# Editing a minibinder against lumazine-binding protein

The target was the lumazine-binding protein of Owenweeksia hongkongensis.

Target sequence: MKLRFLILTVFTIAISSSSFAQSKSRAYDNAAAIEEVIREAYINGVYNTGYMLSVTQGFSPDFTAIVFEDKDQSRLETIEDWIKKTEQNKASGNLPLKGEQEVSFSIVKLEISNNIANACVQFMVGGKVQHTDFIGLYKFSTGWKLVNMMYEEGQEEK

Starting binder sequence: SEEIKRILKELADLFNKFLGVAFRLYIKLLDAYRVGPGNVSKELRKQISDLANEVEEVEDKAEEAYERYEKEVEKEQ

Structure prediction before any mutation:
């Protein structure tokens, strides 16, 4: 059966689609490209829809989020951790997120220096800000990707 | 046909799951490459093996769905 061979070939193409992604993004200004990768990989891919192509193209495999909890405590979350949760949500029939569960975002500030960027992003659920993310990005030959994040849980209004 | 549409959606969902599981396997393979083959921990080897098995399970389901697609297309010819 050739289907396994086809699946492996398509996965190799998805990982190697750097030339195609780079070609498409050359005409974009960097701010628009960064907004698109945050929207499609992070907001939509990880949370709203589970569309994994966007996740695999928009995140560095080394991506790590540092999440601060209570005073003096933090945890590290990897993109693998996030994909596993997304897969669980999709398998449970919880995706796509809708209504008061739908995730959206607003970029408060964006600083770009050549191939490095920092984005300050409000993460919203049902239109209500849950936390603010400091997102690090790098422009690889394949396009902009998220490489790290920092946020604090419990940033809801007092 | 409606049955063909259902099978195509199933295949799309399986391909999406394949991408997620394969990316997780890729991450672990990068970890193994970085430490070197003689230095791969027992835990990392188990994680790679478990993910490889999960990839195989998704591939098996996609193969079964593709066979159903072929049969359904033949009915309409």
């Amino acid at each position: 059966m050739k289907l396994r061979f086809l699946i492996l070939t398509v996965f190799t193409i998805a990982i190697s689609s750097s030339s195609f992604a780079q070609s498409k993004s050359r005409a974009y200004d960097n701010a628009a490209a960064i907004e698109e990768v945050i929207r499609e990989a992070y907001i939509n891919g990880v949370y709203n829809t589970g569309y994994m192509l966007s996740v695999t193209q928009g995140f560095s495999p080394d991506f790590t989020a540092i999440v601060f909890e209570d005073k003096d405590q933090s945890r590290l979350e990897t993109i693998e951790d996030w994909i596993k949760k997304t897969e669980q949500n999709k398998a449970s029939g919880n995706l796509p997120l809708k209504g008061e569960q739908e995730v959206s975002f607003s970029i408060v500030k964006l600083e770009i220096s050549n191939n490095i960027a920092n984005a300050c992003v409000q993460f919203m659920v049902g239109g209500k800000v849950q936390h603010t993310d400091f997102i690090g990005l790098y422009k690889f030959s394949t396009g902009w990707k998220l490489v790290n994040m920092m946020y604090e849980e419990g940033q809801e209004e007092k | 046909s409606e049955e063909i549409k259902r099978i195509l959606k199933e295949l799309a969902d399986l391909f999406n799951k394949f991408l997620g599981v394969a990316f997780r396997l890729y991450i672990k393979l990068l970890d193994a490459y970085r430490v070197g083959p003689g230095n791969v921990s027992k835990e990392l080897r188990k994680q790679i093996s478990d993910l490889a098995n999960e990839v195989e399970e998704v591939e098996d389901k996609a193969e079964e769905a593709y066979e159903r697609y072929e049969k359904e297309v033949e009915k309409e010819q």

All structures and changes in binding described here came from prediction, not from measurement.

## Trial 1: L19V and E56D

L19, on the binder's first helix, rested against target M52 and L53, while E56, on its second helix, had no lasting contact. Predicted binding was essentially unchanged, and the starting design remained the parent, the best design so far and the basis for further edits. V19 reached the same residues, suggesting that a smaller hydrophobic side chain could serve here.

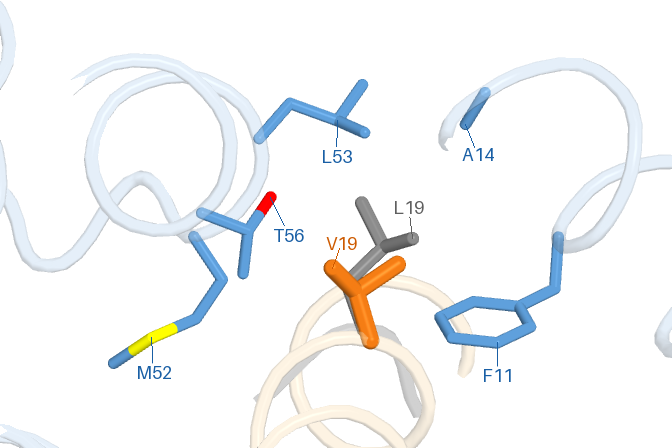
L19V near target F11, M52 and L53, with the old side chain gray, the new one orange and target residues blue. Each close-up shows one of several predicted models, with close polar atoms joined by dashes; some don't hold up in repeat predictions, and the text doesn't count them.

## Trial 2: R24Y and R34N

Both arginines sat on the binder's first helix. R24 lay along target E80, I83 and K84 and formed a salt bridge, a pairing of opposite charges, with E87; R34 paired with target D62.

The edits were predicted to be harmful and were dropped. The binder shifted: Y24 met target M52 and T56 and hydrogen-bonded to E87, N34 had no stable partner, and binder N16 lost its hydrogen bonds to the target backbone at G50 and M52. New contacts with target T142 and K145 apparently could not compensate.

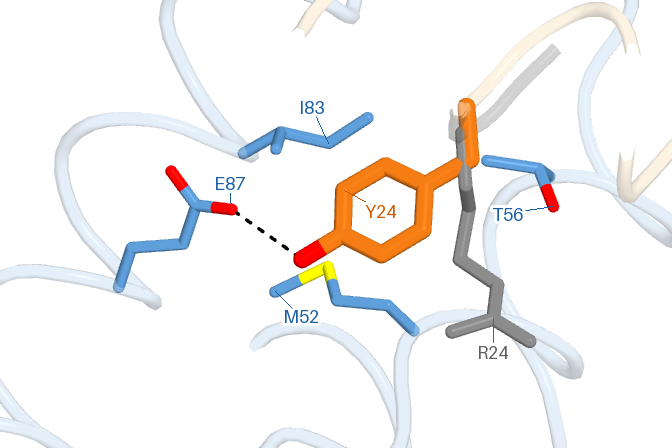
R24Y with target M52, T56, I83 and E87, the old binder superimposed on the new pose.

## Trial 3: K17I and R24T

Binder K17, on the first helix, only grazed target E87, the salt-bridge partner of binder R24. Predicted binding was greatly reduced, so the parent stayed. The variant could not be placed reliably on the target. Removing positive charges beside an acidic patch was a plausible cause, though the two edits could not be separated.

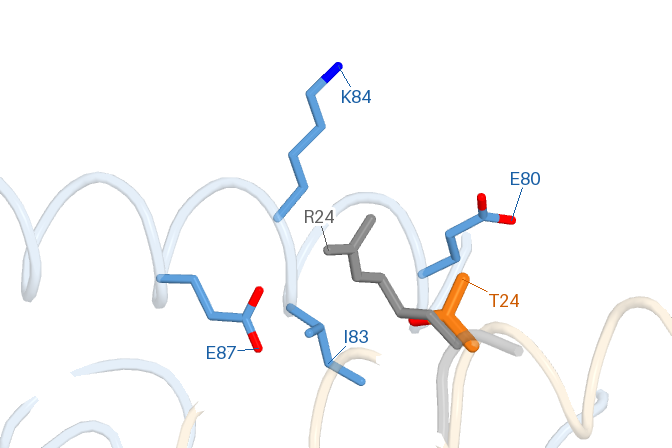
R24T with target E80, I83, K84 and E87.

## Trial 4: D31K and A62I

Neither D31 on the binder's first helix nor A62 on its second touched the target consistently. Predicted binding was improved, and the variant became the parent. I62 now lay against target I7, K31 brushed target E80, and binder K28 also packed against that glutamate. Isoleucine probably buried hydrophobic surface beyond alanine's reach, while lysine may have suited the acidic surroundings better than aspartate. Either or both could have contributed.

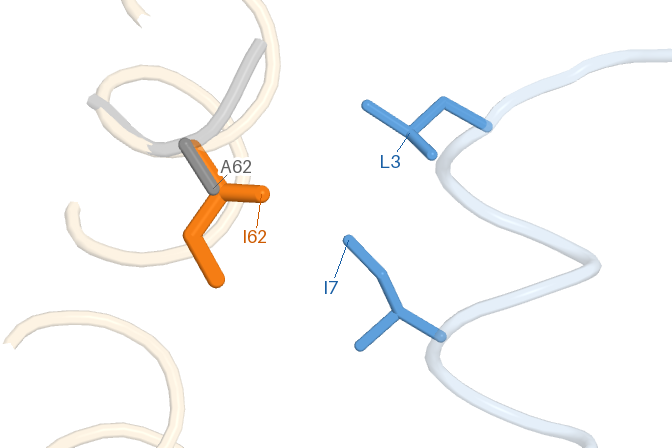
A62I with target L3 and I7.

## Trial 5: A12M and F23Y

On the binder's first helix, A12 had no regular contact, whereas F23 nestled among target T56, P61, I79 and I83. The pair reduced predicted binding and was set aside. Y23 used its added hydroxyl to hydrogen-bond to the backbone of target F59 but lost I79, and M12 found no partner. These contacts did not reveal which edit was responsible.

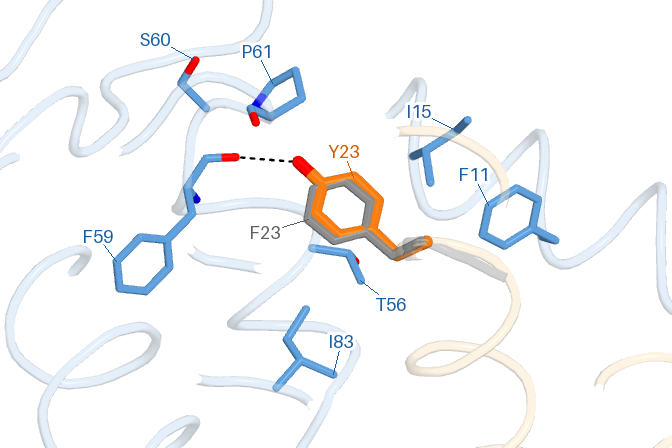
F23Y with target T56, F59, P61 and I83.

## Trial 6: L19T and E56W

In this parent, binder L19 touched target F11 and L53, and binder E56 just reached target R4. The edits were predicted to be harmful, and neither was kept. T19 contacted target F11 and M52, W56 made no lasting contact, and binder E63 lost its salt bridge to target R4. Polar threonine may have suited the hydrophobic patch poorly, and removing negative charge near the arginine may have added a cost.

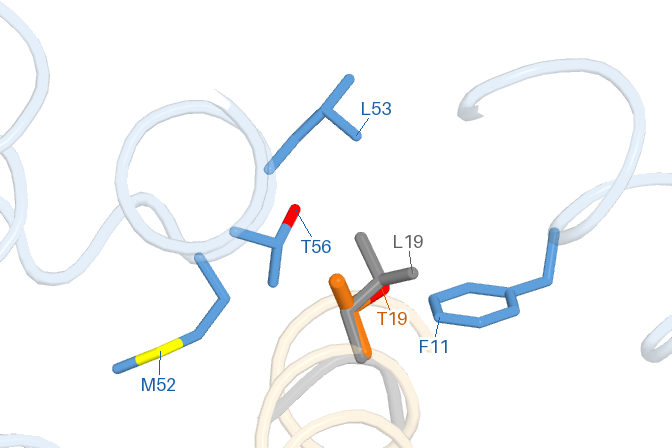
L19T with target F11, M52, L53 and T56.

## Trial 7: F23Y and E59L

Binder F23 still sat among target T56, P61, I79 and I83; E59, on the binder's second helix, lay against target R4 and formed a salt bridge with it. Predicted binding was improved, and both edits passed into the new parent.

L59 gave up the salt bridge but touched target I7 as well as R4. Y23 contacted target F11, I15, T56, P61 and I83 and hydrogen-bonded to the F59 backbone, while binder F18 gained target L8. Trial 5 had put F23Y into the same parent, so the accompanying edit mattered: leucine may have extended the hydrophobic interface, A12M may have been costly, or both.

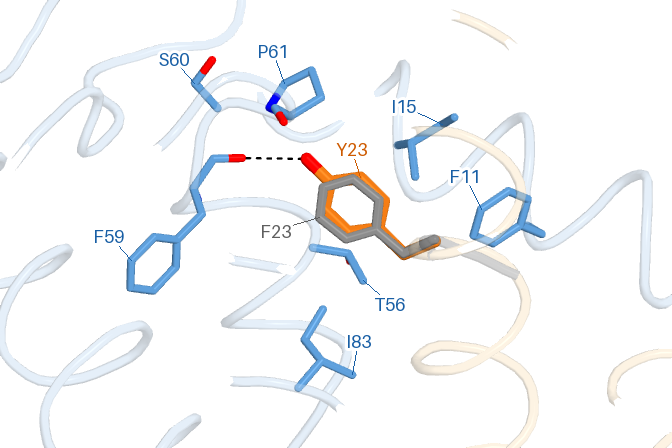
F23Y with target F11, I15, F59 and P61.

## Trial 8: R24Y and E63W

Binder R24 spanned target E80, I83 and K84 and paired with E87. On the binder's second helix, E63 leaned on target L3 and R4, forming a salt bridge with the latter. Predicted binding was sharply reduced, and the variant was discarded. No dependable bound arrangement emerged. Exchanging two charge pairs for bulky rings may have removed anchors from both helices.

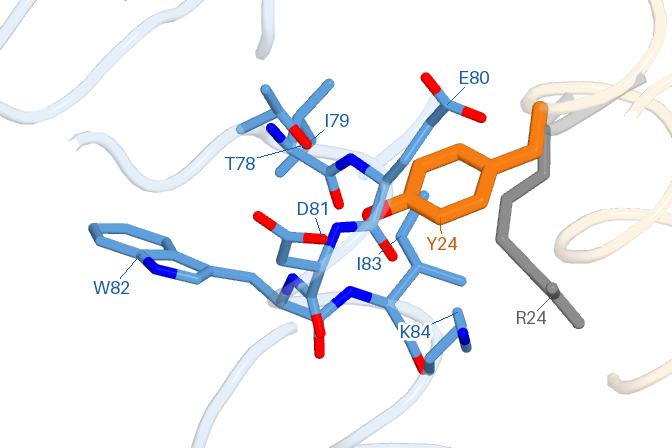
R24Y with target E80, I83 and K84, the variant superimposed on the parent's pose.

## Trial 9: L59I and D60E

Binder L59 touched target R4 and I7, and its neighbor D60 formed a salt bridge with R4. The substitutions were predicted to be harmful, leaving the parent in place. I59 retained only target R4, E60 had no steady partner, and binder F18 lost target L8. Hydrophobicity and charge were preserved, so side-chain branching or length probably mattered.

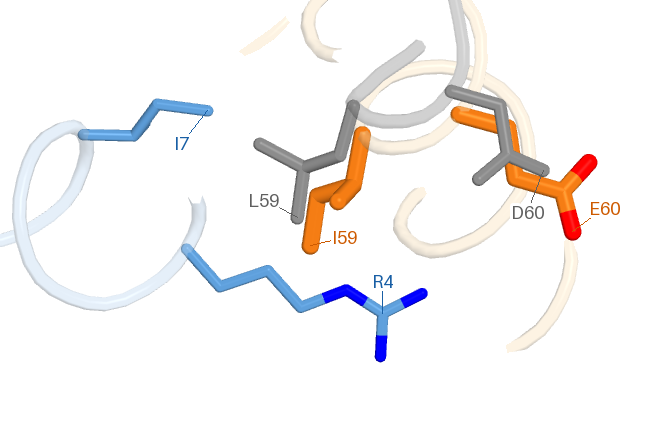
L59I and D60E with target R4 and I7.

## Trial 10: A22V and Y26W

On the binder's first helix, A22 touched target F11, and Y26 covered target F11, I15 and P61. A large reduction in predicted binding ruled the pair out. V22 lost its contact and W26 kept only P61; binder F18 and Y23 also parted from target L8 and P61, respectively. The larger side chains may have disrupted a closely fitted surface.

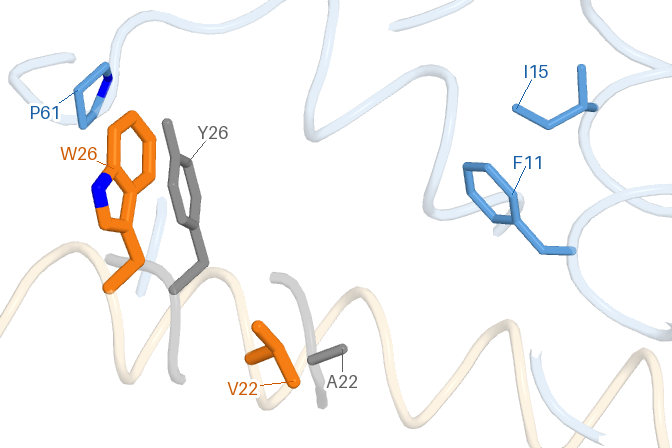
Y26W and A22V with target F11, I15 and P61.

## Trial 11: K28R and R34K

Binder K28 lay against target E80 in a salt bridge, and binder R34 paired with target D62. Predicted binding was reduced, so the parent was retained. Both salt bridges survived, although R28 no longer packed against E80. That small difference did not fully explain the result; lysine and arginine differ in reach and hydrogen-bond geometry, which may have mattered.

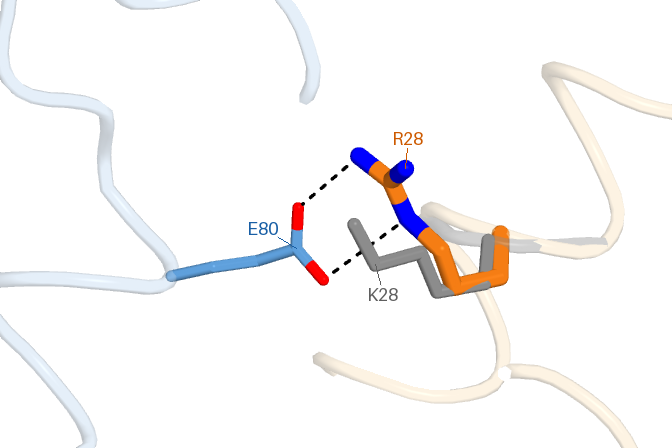
K28R with target E80.

## Trial 12: D13N and I27V

On the binder's first helix, D13 skimmed target K90, and I27 rested on target P61 and E80. The edits were predicted to be harmless but offered no clear gain and were not adopted. Both new residues kept the old contacts, and binder Y23 gained target I79. Valine seemed large enough for this site, and the charge at position 13 appeared dispensable.

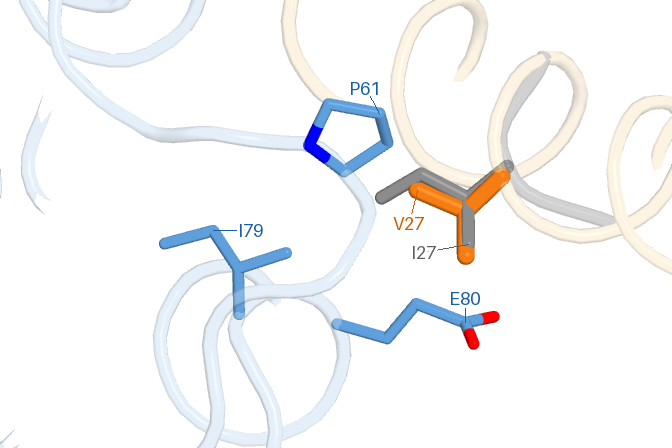
I27V with target P61, I79 and E80.

## Trial 13: R24S and E63F

Binder R24 and E63 each combined packing with a salt bridge, to target E87 and R4 respectively. Replacing them was predicted to be very harmful, and the parent stood. The binder moved, leaving S24 against only target E80 and F63 against target L3 and L6. Binder K17 gained target E87, but binder F15 and F18 both lost target I7. The new packing apparently could not replace the charge pairs, which may have helped align the helices.

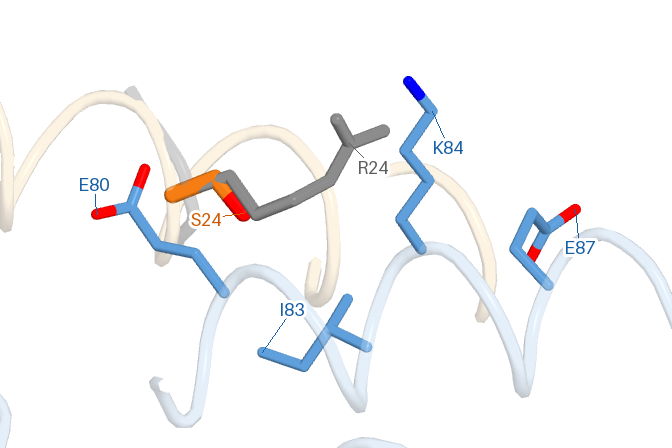
R24S with target E80, I83, K84 and E87.

## Trial 14: Y26T and E63D

Binder Y26 lay across target F11, I15 and P61, while binder E63 engaged target L3 and R4. Predicted binding was greatly reduced, and neither edit went forward. T26 scarcely reached F11; D63 kept the salt bridge to R4 but lost the packing. Both side chains were shorter, so the likely cost was lost surface contact, which preserving the charge did not offset.

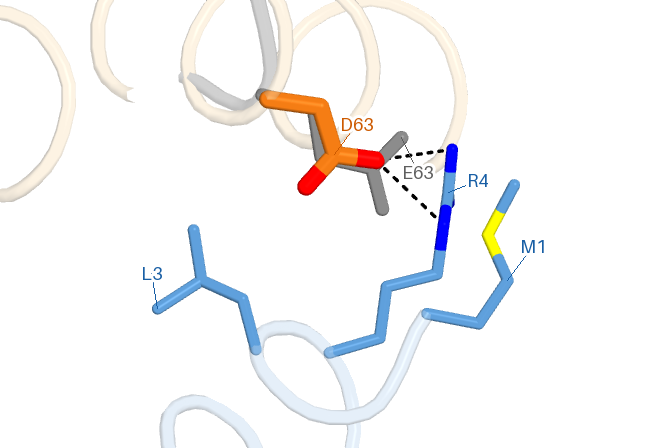
E63D with target M1, L3 and R4.

## Trial 15: A22S and L51Y

Binder A22 sat against target F11, and L51, on the binder's second helix, made glancing contact with target E80. The pair was predicted to be strongly harmful and was dropped. Y51 packed against E80 and hydrogen-bonded to it, but S22 lost its contact. Binder Y26, I62 and Y66 also lost target I15, I7 and L3, respectively. The added hydrogen bond probably counted for less than this scattered loss of hydrophobic packing.

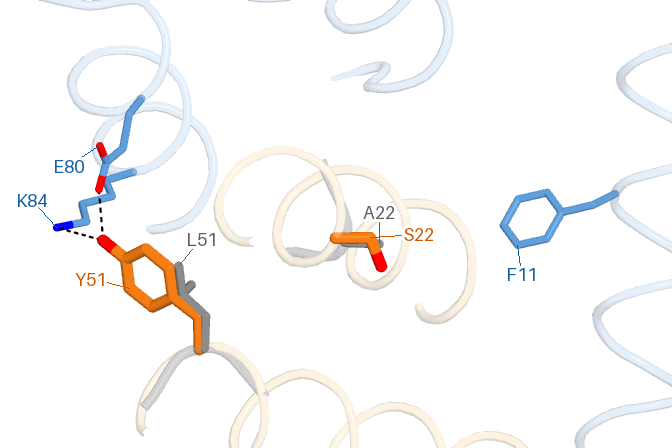
L51Y and A22S with target F11, E80 and K84.

## Trial 16: L19I and D60Q

Binder L19 contacted target F11 and L53, and binder D60 paired with target R4. The edits reduced predicted binding substantially, so the parent continued. I19 kept both neighbors and added target M52, but neutral Q60 only brushed R4, and binder Y26 lost target I15. The missing salt bridge was a plausible cause, consistent with trial 9, although altered branching at position 19 could also have contributed.

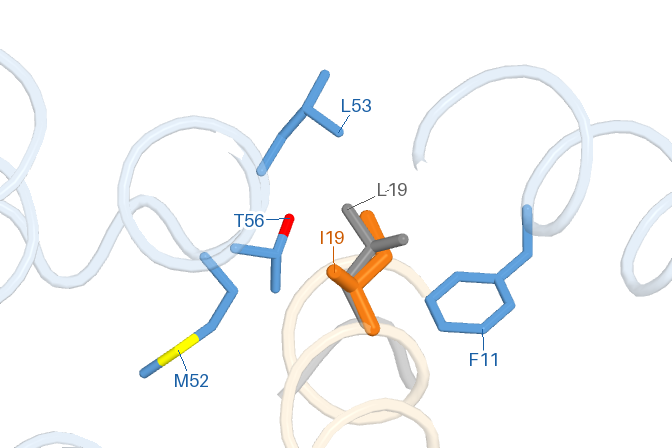
L19I with target F11, M52, L53 and T56.

## Trial 17: A22L and K28Q

Binder A22 touched target F11, and binder K28 formed a salt bridge with target E80. Predicted binding was much reduced, and the variant was not kept. L22 hardly met F11, Q28 offered E80 only a hydrogen bond, and binder F18 and Y26 lost target F11 and I15, respectively. Valine, serine and leucine had all loosened the contact at position 22, suggesting a site fitted to alanine, though each came with another edit.

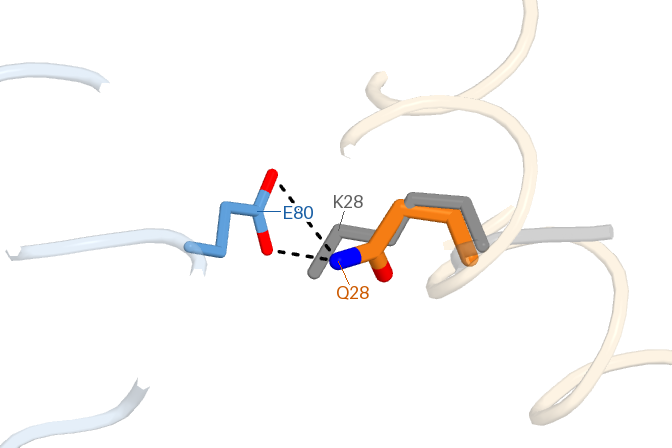
K28Q with target E80.

## Trial 18: I27G and L30S

I27 and L30, a turn apart on the binder's first helix, both rested on target P61, with I27 also reaching E80. The edits were predicted to be harmful and were rejected. G27 kept only a faint contact and S30 had none that lasted. Binder Y23 gained a hydrogen bond to the backbone of target T56, while the backbone of binder V21 lost one to target E87. Uncovering the proline was a likely cost, and glycine also tends to destabilize helices.

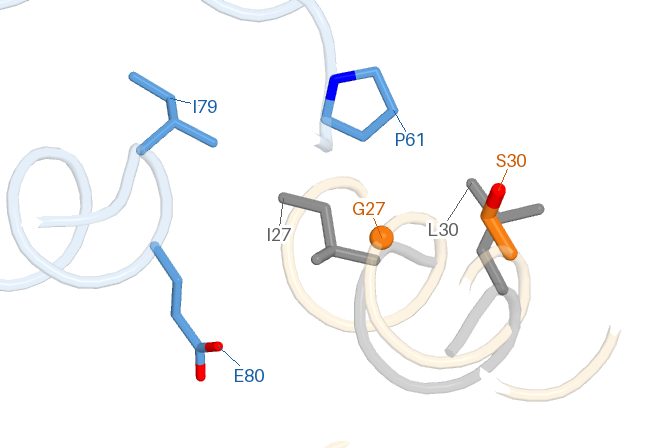
I27G and L30S with target P61, I79 and E80.

## Trial 19: K28R and I62M

Binder K28 packed and paired with target E80, while binder I62 touched target I7. Predicted binding was about unchanged, and the parent was kept. R28 preserved both interactions, and M62 still reached I7, suggesting that these sites tolerated similar side chains. This made R34K the likelier cause of the reduction in trial 11, without proving it.

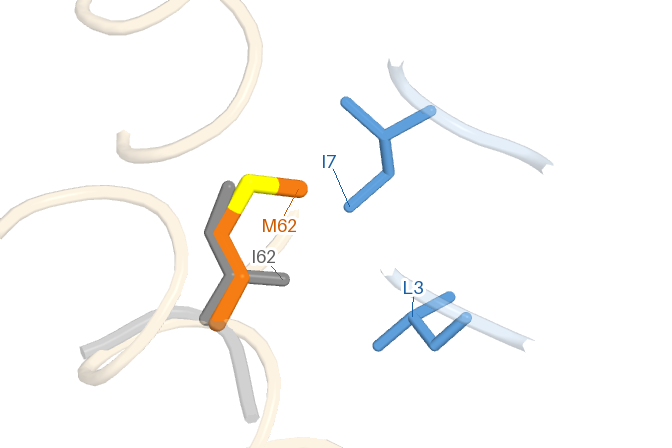
I62M with target L3 and I7.

## The final design

The best design came from trial 7 and carried F23Y, D31K, E59L and A62I. Its predicted binding was greatly improved over the start, and its interface was modelled with confidence.

Final binder sequence: SEEIKRILKELADLFNKFLGVAYRLYIKLLKAYRVGPGNVSKELRKQISDLANEVEEVLDKIEEAYERYEKEVEKEQ

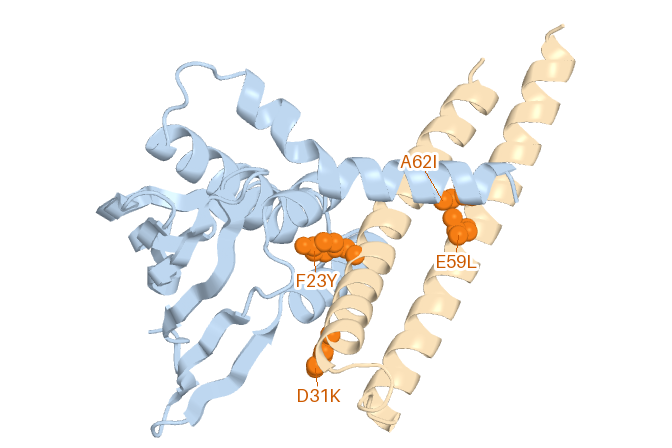
The final complex, with the target pale blue, the binder pale orange and side chains changed from the start as orange spheres.

## What this target wants from a binder

The predictions favored a closely fitted hydrophobic surface flanked by charge pairs, although paired edits left each position's preference an inference. On the binder's first helix, F15, F18, L19, A22, Y23 and Y26 together covered target I7, L8, F11 and I15. Position 22 appeared to need a small nonpolar residue, and position 26 did best with tyrosine. Binder I27 and L30 covered target P61, while binder N16 and Y23 hydrogen-bonded to the target backbone. On the second helix, leucine at 59 and isoleucine or methionine at 62 suited target I7.

Around that surface, the predictions favored binder R24 facing target E87, a positive residue at 28 facing E80, and arginine at 34 facing D62. Acidic binder residues E56, D60 and E63 surrounded target R4.

The modelled results argued against replacing binder R24, A22, Y26, D60 or E63, or stripping hydrophobic side chains from positions 19, 27 and 30. Even chemically conservative edits called for care, since matching charge or hydrophobicity did not always preserve the fit.